Substitutions in a minibinder against a DUF697 domain-containing protein

The target is a DUF697 domain-containing protein from Burkholderiales.

Target sequence: MANELFLPPSTLEDIEATKSRCKALVTKRALMSAGVSMVPIPGLDFATDVGLLMRLLPEINRLFGLTPAQIERLNPRKQILVYRAMVTFGGALIGRLVTQSLVIQTLKSVGIRLTTKQATKYVPIAGQALSAALGFTAIRYVGLKHIEDCVRVLKGVINDEQQAAAGYPKAERVR

Starting binder: SDATTERIMDLMAEIIRLGARLQRLEAEQAANDTPDVRAQIAATKSDMQDVKYQLKAAFKQFYKNLAQEEADNQ

Predicted structure:
Amino acid sequence: MANELFLPPSTLEDIEATKSRCKALVTKRALMSAGVSMVPIPGLDFATDVGLLMRLLPEINRLFGLTPAQIERLNPRKQILVYRAMVTFGGALIGRLVTQSLVIQTLKSVGIRLTTKQATKYVPIAGQALSAALGFTAIRYVGLKHIEDCVRVLKGVINDEQQAAAGYPKAERVR
Amino acid sequence: SDATTERIMDLMAEIIRLGARLQRLEAEQAANDTPDVRAQIAATKSDMQDVKYQLKAAFKQFYKNLAQEEADNQ
Repeated sequence: MANELFLPPSTLEDIEATKSRCKALVTKRALMSAGVSMVPIPGLDFATDVGLLMRLLPEINRLFGLTPAQIERLNPRKQILVYRAMVTFGGALIGRLVTQSLVIQTLKSVGIRLTTKQATKYVPIAGQALSAALGFTAIRYVGLKHIEDCVRVLKGVINDEQQAAAGYPKAERVR
Repeated sequence: SDATTERIMDLMAEIIRLGARLQRLEAEQAANDTPDVRAQIAATKSDMQDVKYQLKAAFKQFYKNLAQEEADNQ
């Protein structure tokens, strides 16, 4: 993708388009990694999953316009609405630098360590396939969860903007 | 394509299910090692190898589709 910084999607249609694009990206990247694990090539370990997410999660933030740099380019009123929506609806990764420690913590929170330890007994049997399937599942879950959090934040911003324009008190989405 | 992706995800769910079955059978074997439990373990391992073969074939098609998508986007 270009190095261009762009604004977050500002309509429900653009949010849904971005969501679909990101879901396809997550599934494609997770399958590419799983397929490599199915071939006798190094890259079956936890560090490979961390490396993939270190690239994937910032790209999702960028596509939703929710990196720290993109948020800083918004006018001050919009910045406040974004941060309020992040407090209300956000996950751990929105509007933040994605660090190795955050990715490791996120992967551990989905229980990948327990599943990995149980799966190692079976690696000699059909181990590349089982390990690939477990890795794919964990990466896809993390990516999809993050996408849904980004969608919730941006929909919250739209709702807040609509309430402010109408002069009514803040309320839940009216879709 | 979507069909190839769906098939891979179905096969991955199946290999996870078979792995869980194998784990339960090996716990049963540790408690009571019988010829019937050994036969079920062997059958489950055979099923896992079949799914592995099917996954390899499906991934071959997946990478073929990716190469075609890249060519179409050039």

All structures and outcomes described here are computed predictions, and none has been measured.

The first candidate makes Q23L+Y63F in the starting binder, and predicted binding is improved. On the binder's second helix, Tyr63 hydrogen bonds to the backbone of target Met32 and Val36. Phe63 gives up that bonding but rests against target Met32, Gly35, Val36 and Ile41, a nonpolar patch that plausibly suits a ring without a hydroxyl. Leu23, on the first helix, makes no lasting contact. This candidate becomes the working design.

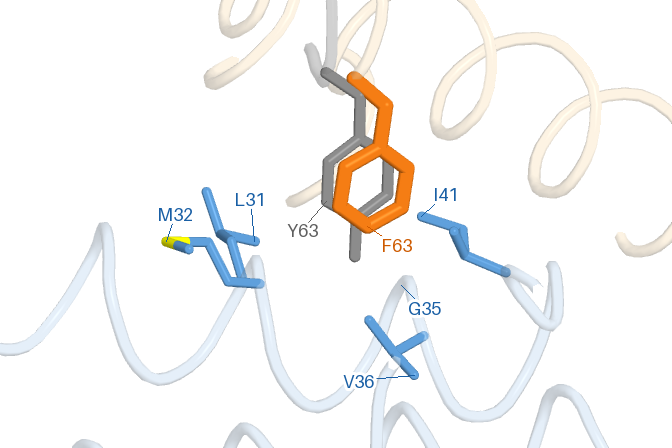
Y63F beside target Met32, Gly35, Val36 and Ile41, with the old side chain gray, the new one orange and target residues blue. Dashes in these pictures mark polar contacts in a single prediction; the text follows the consensus of the predictions, so the two can differ.

M12N+E26L is predicted to diminish binding sharply. Binder Met12 lies against target Ala133 and Phe136, while Glu26 has no steady partner. A short, polar asparagine may cover that hydrophobic surface poorly, but the complex cannot be modelled reliably, so the new contacts are unknown. Neither substitution is kept.

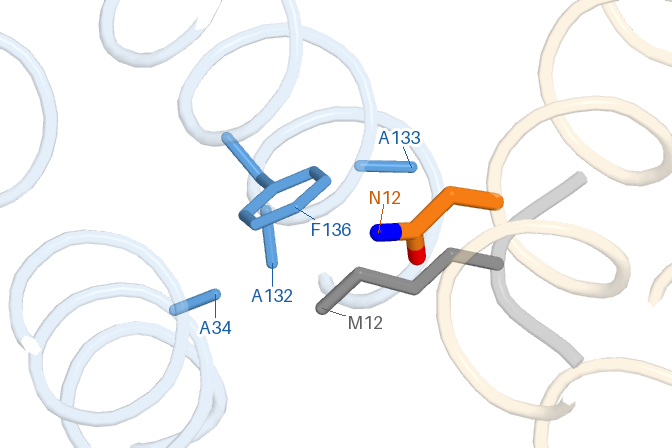
M12N with target Ala34, Ala132, Ala133 and Phe136.

For A20L+E26L, the predicted effect is negative. Neither first-helix position holds a contact with the target before or after, although the distant binder Phe63 loses target Ile41. The contacts offer no direct explanation, and the working design stands.

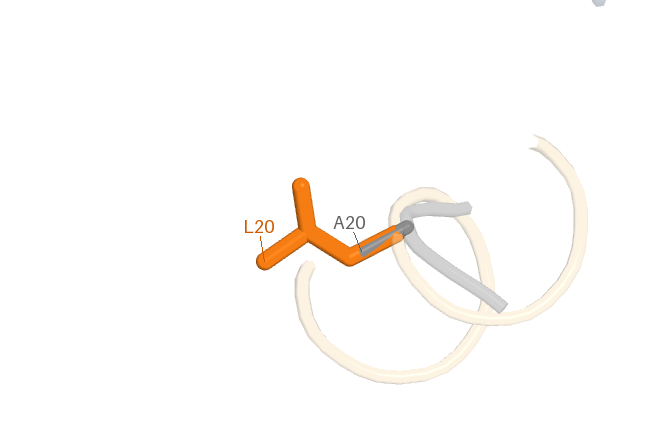
A20L, with no target residue near enough to draw.

With K52F+L55W, predicted binding is greatly reduced. Phe52 stays beside target Ile125 and Ala129 but lacks the lysine's hydrogen bond to the Ile125 backbone. Trp55 keeps the leucine's contact with target Met38 and adds Ala129 and Ala132. Further along the second helix, binder Lys60 and Phe63 lose target Val39 and Ile41, so the large rings may be wedging the helix away. The pair is dropped.

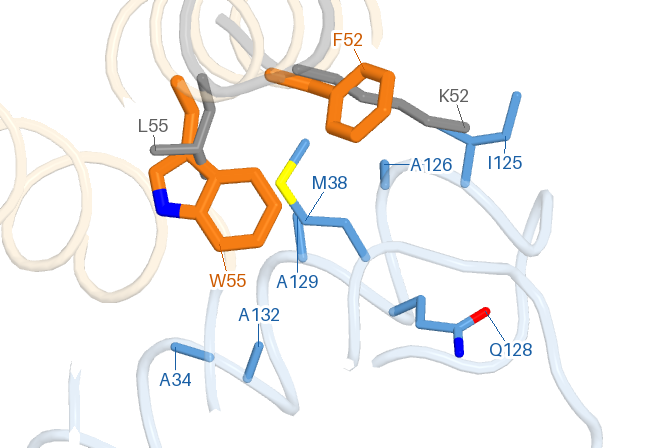
K52F+L55W among target Met38, Ile125, Ala129 and Ala132.

K56V+F59S has a strongly negative predicted effect. In the working design, Lys56 leans on target Met38 and hydrogen bonds to Gln128, while Phe59 covers target Leu31, Ala34, Gly35 and Met38. Valine's side chain cannot form that bond, and serine has little nonpolar surface. Either loss could explain why no dependable complex emerges, and both substitutions are discarded.

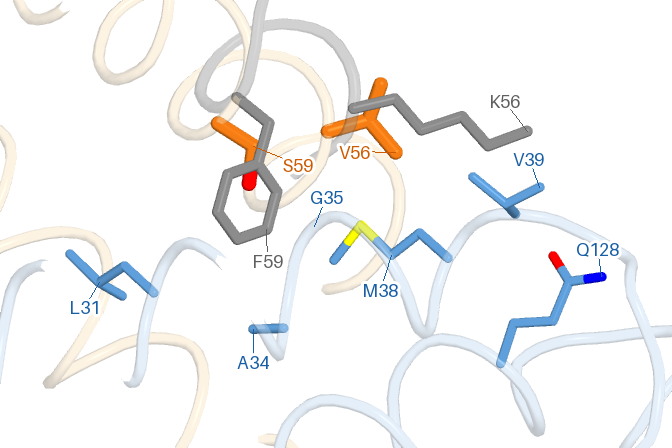
K56V+F59S facing target Leu31, Gly35, Met38 and Gln128.

Next comes I16F+L66F, which is predicted to diminish binding greatly. Binder Ile16 meets target Ala133 and Leu134, and binder Leu66 meets target Met32. Phenylalanine is also hydrophobic, but its rigid ring may not fit one or both sites. There is no trustworthy placement of the binder to check this against, and the working design stays.

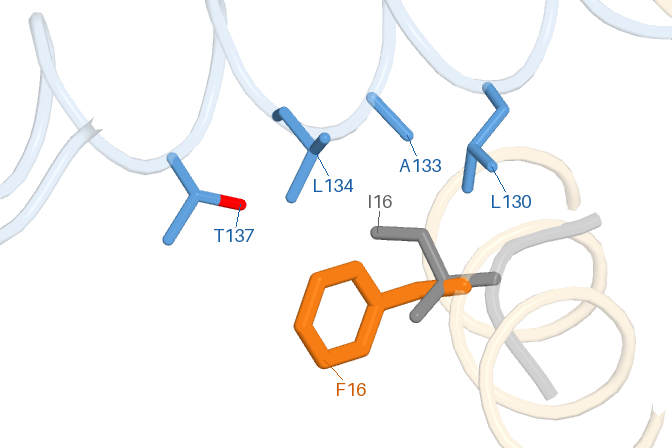
I16F near target Leu130, Ala133, Leu134 and Thr137.

Predicted binding is much reduced by M9V+F63N. Binder Val9 still touches target Phe136, as methionine does, but Asn63 lets go of the whole patch beneath Phe63. Binder Leu55 and Lys56 also lose target Met38, and Lys60 loses target Val39, suggesting that the ring helps seat this stretch of helix. The candidate is set aside.

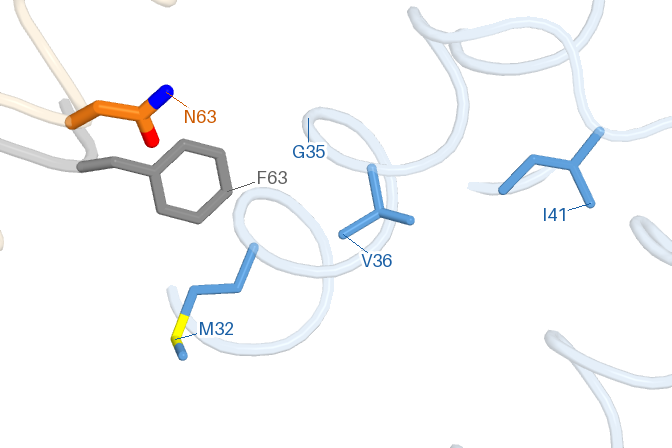
F63N with target Met32, Gly35, Val36 and Ile41.

Q49R+K52P is predicted to boost binding. Binder Arg49 only grazes target Ile125, like the glutamine it replaces. Pro52 gives up the lysine's hydrogen bond and nestles against target Ile125, Ala126 and Ala129. Proline usually strains a helix, but here its compact ring may allow a close approach to the small alanines. Both substitutions enter the working design, though their contributions cannot be separated.

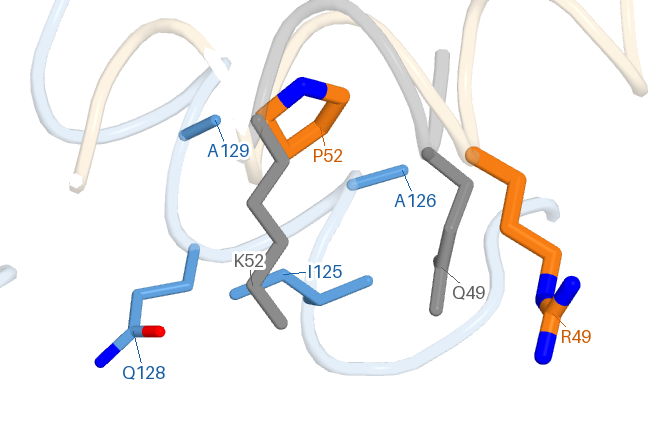
Q49R+K52P beside target Ile125, Ala126, Gln128 and Ala129.

The predicted effect of L23E+E26L is positive. Where binder Leu23 only brushes the target, Glu23 lies against its Leu114 and Gln118, and Leu26 reaches target Gln118 and Tyr122 from a previously unengaged position. Binder Leu22, Lys45 and Met48 gain target Gln118, Tyr122 and Ala119, respectively. Since E26L also appears in two rejected candidates, its value may depend on the surrounding sequence. The pair is carried forward.

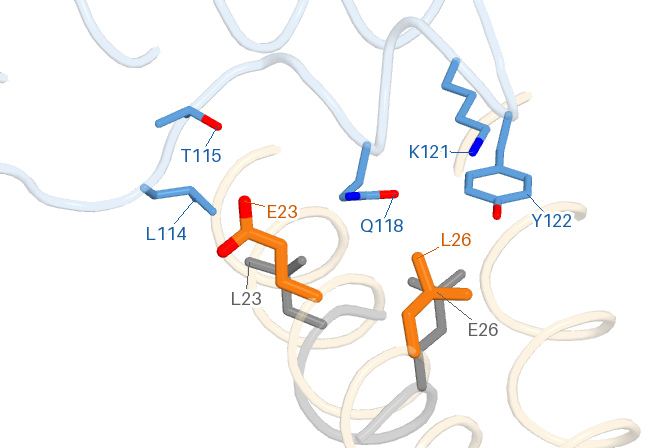
L23E+E26L alongside target Leu114, Gln118 and Tyr122.

M48R+F62L leaves predicted binding greatly reduced. Binder Met48 sits among target Ala119, Val123 and Ala126, and binder Phe62 covers target Leu31 and Met32. Neither replacement holds a contact, and the binder shifts position. A charge is probably unwelcome at the first site, and leucine may be too short for the second. Neither is retained.

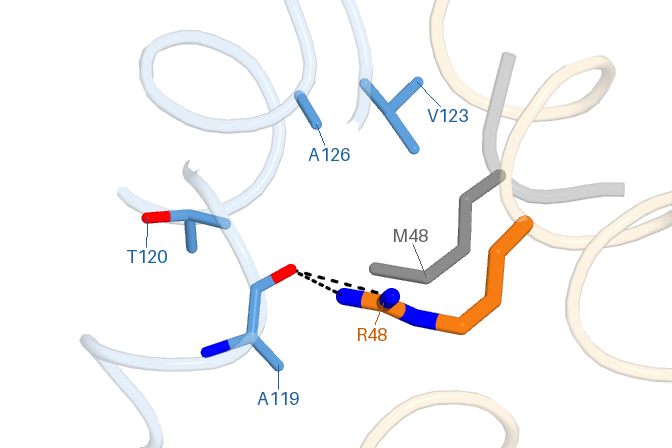
M48R with target Ala119, Thr120, Val123 and Ala126.

For P52L+K60E, the predicted effect is strongly negative. Binder Leu52 keeps target Ile125 and Ala126 but loses Ala129, and Glu60 lacks the lysine's contact with target Val39. The recently gained contacts of binder Glu23 with target Leu114 and binder Met48 with target Ala119 also disappear, hinting at a wider disturbance of the fit. The working design is unchanged.

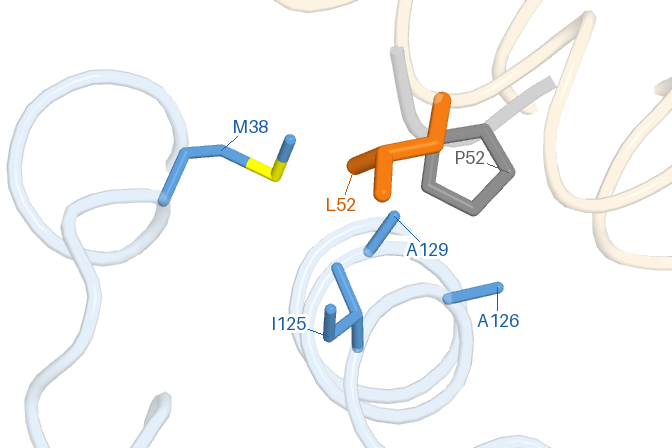
P52L near target Met38, Ile125, Ala126 and Ala129.

M9Y+F59T is predicted to diminish binding severely. Tyrosine adds bulk where binder Met9 meets target Phe136, and threonine removes the ring that spans target Leu31 to Met38. The modelled complex is too uncertain to read, as it is with serine at binder position 59, which casts suspicion on the lost ring. The pair is rejected.

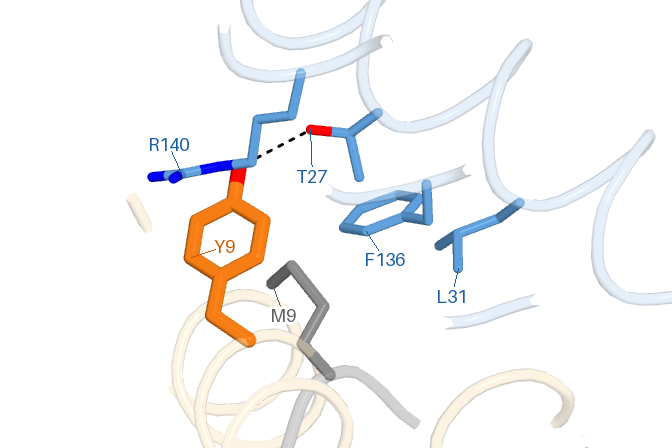
M9Y beside target Thr27, Leu31, Phe136 and Arg140.

With M12N+P52Y, predicted binding is reduced. Binder Asn12 retains target Ala133 but loses Phe136, while Tyr52 keeps the proline's partners and adds target Met38. That extra contact may not repay the loss of methionine against an aromatic ring, or the tyrosine may itself alter the fit. Neither substitution is adopted.

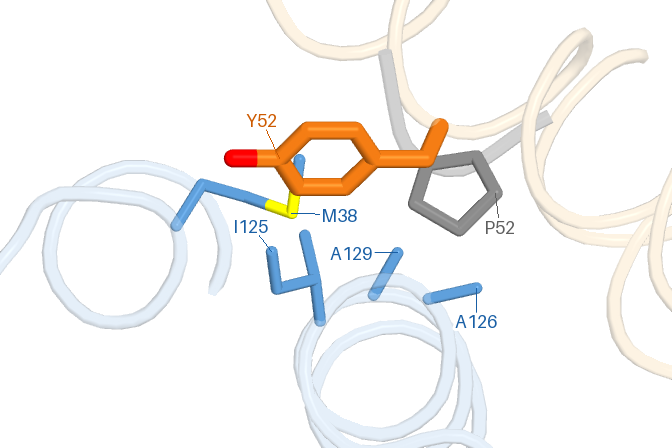
P52Y among target Met38, Ile125, Ala126 and Ala129.

The predicted effect of P52W+F59Q is strongly negative. Despite its size, binder Trp52 reaches only the target residues that proline does. Gln59 loses target Leu31 and merely skims Ala34, Gly35 and Met38, consistent with that surface preferring a broad nonpolar ring. The working design keeps Pro52 and Phe59.

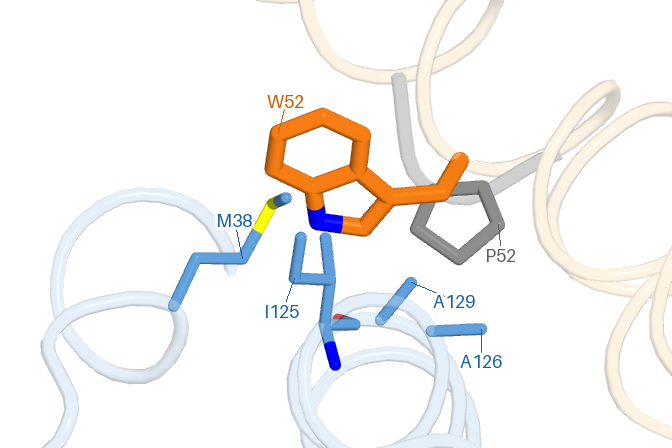
P52W facing target Met38, Ile125, Ala126 and Ala129.

L26Q+F59I is predicted to diminish binding by a wide margin. Glutamine puts a polar group where binder Leu26 meets target Gln118 and Tyr122. Isoleucine keeps binder position 59 hydrophobic, but its branched shape may not lie over target Gly35 as a flat ring can. No reliable binding geometry is available to distinguish these explanations, and the candidate is dropped.

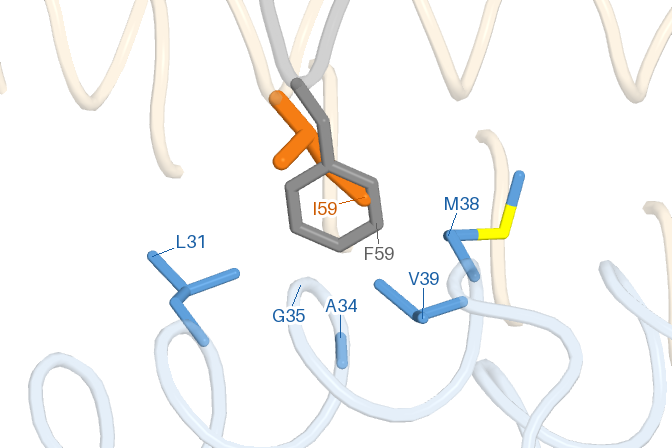
F59I with target Leu31, Ala34, Gly35 and Met38.

After K45Y+L55F, predicted binding is much reduced. Binder Tyr45 has the same partners as lysine, target Tyr122 and Val123, while Phe55 trades target Met38 for Ala129. Together with the earlier tryptophan, this suggests that rings suit binder position 55 poorly, though neither is tested alone. The working design stays.

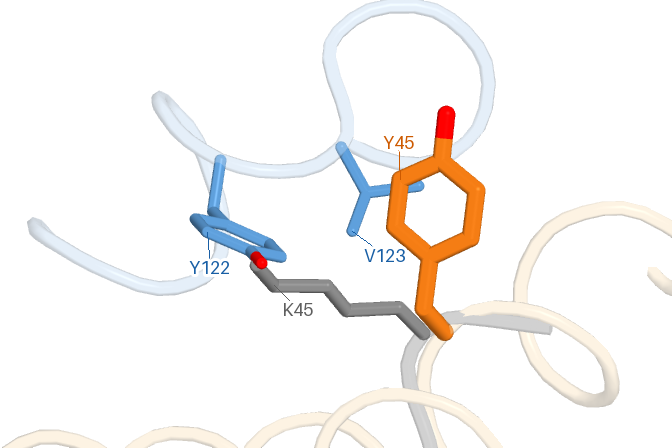
K45Y next to target Tyr122 and Val123.

G19F+F63V has a large negative predicted effect. Binder Gly19 hardly reaches the target, whereas Phe19 presses against its Thr116, Ala119, Thr120, Ala126 and Leu130. Binder Ile15 and Ile16 lose that same Leu130, perhaps crowded out by the ring. Val63 retains only target Ile41 from the phenylalanine's broad footprint. Both substitutions are discarded.

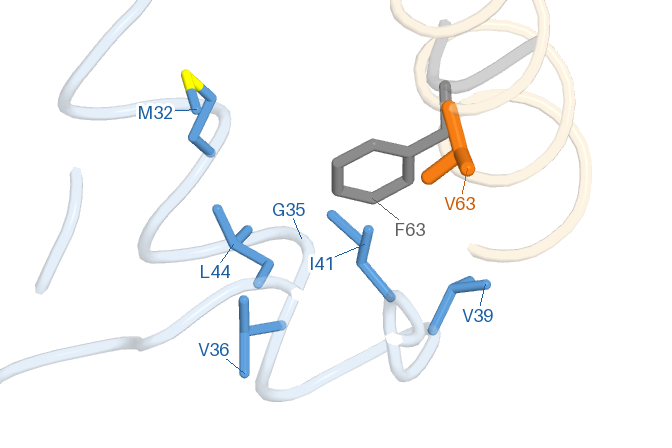
F63V near target Met32, Gly35, Val36, Ile41 and Leu44.

The best design overall is the working design carrying Q23E+E26L+Q49R+K52P+Y63F relative to the start. Its predicted binding is greatly improved over the starting binder's, and its interface is modelled with confidence.

Final binder: SDATTERIMDLMAEIIRLGARLERLLAEQAANDTPDVRAQIAATKSDMRDVPYQLKAAFKQFFKNLAQEEADNQ

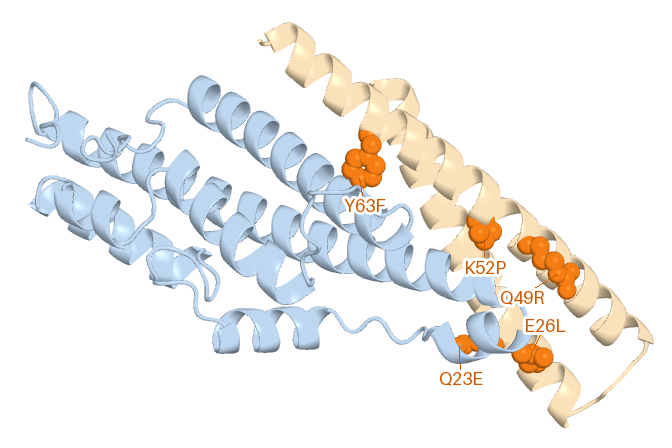
The final complex, with the target pale blue, the binder pale orange and side chains that differ from the start as orange spheres.

The predictions favor a largely hydrophobic binder face whose side chains match the target in shape as well as chemistry. Because substitutions come in pairs, preferences at single positions remain inferences. On the second helix, Phe59, Phe62 and Phe63, helped by Leu55 and Leu66, cover the target from Leu31 to Met38 and reach its loop residues Ile41 and Leu44. Binder Lys56 and Lys60 lay long side chains against target Val39, with Lys56 also hydrogen bonding to target Gln128. Nonpolar Met48 and compact Pro52 suit the alanine-rich target surface from Ala119 to Ala129.

On the first helix, the predictions favor Met9, Met12, Ile15 and Ile16 against the target helix from Ala129 to Phe136, and Glu23 with Leu26 beside target Leu114, Gln118 and Tyr122. They disfavor candidates with smaller or polar residues at binder positions 59, 62 and 63, polar or charged ones at 12 and 48, or added bulk at 16, 19, 52 and 55, even when that bulk makes new contacts.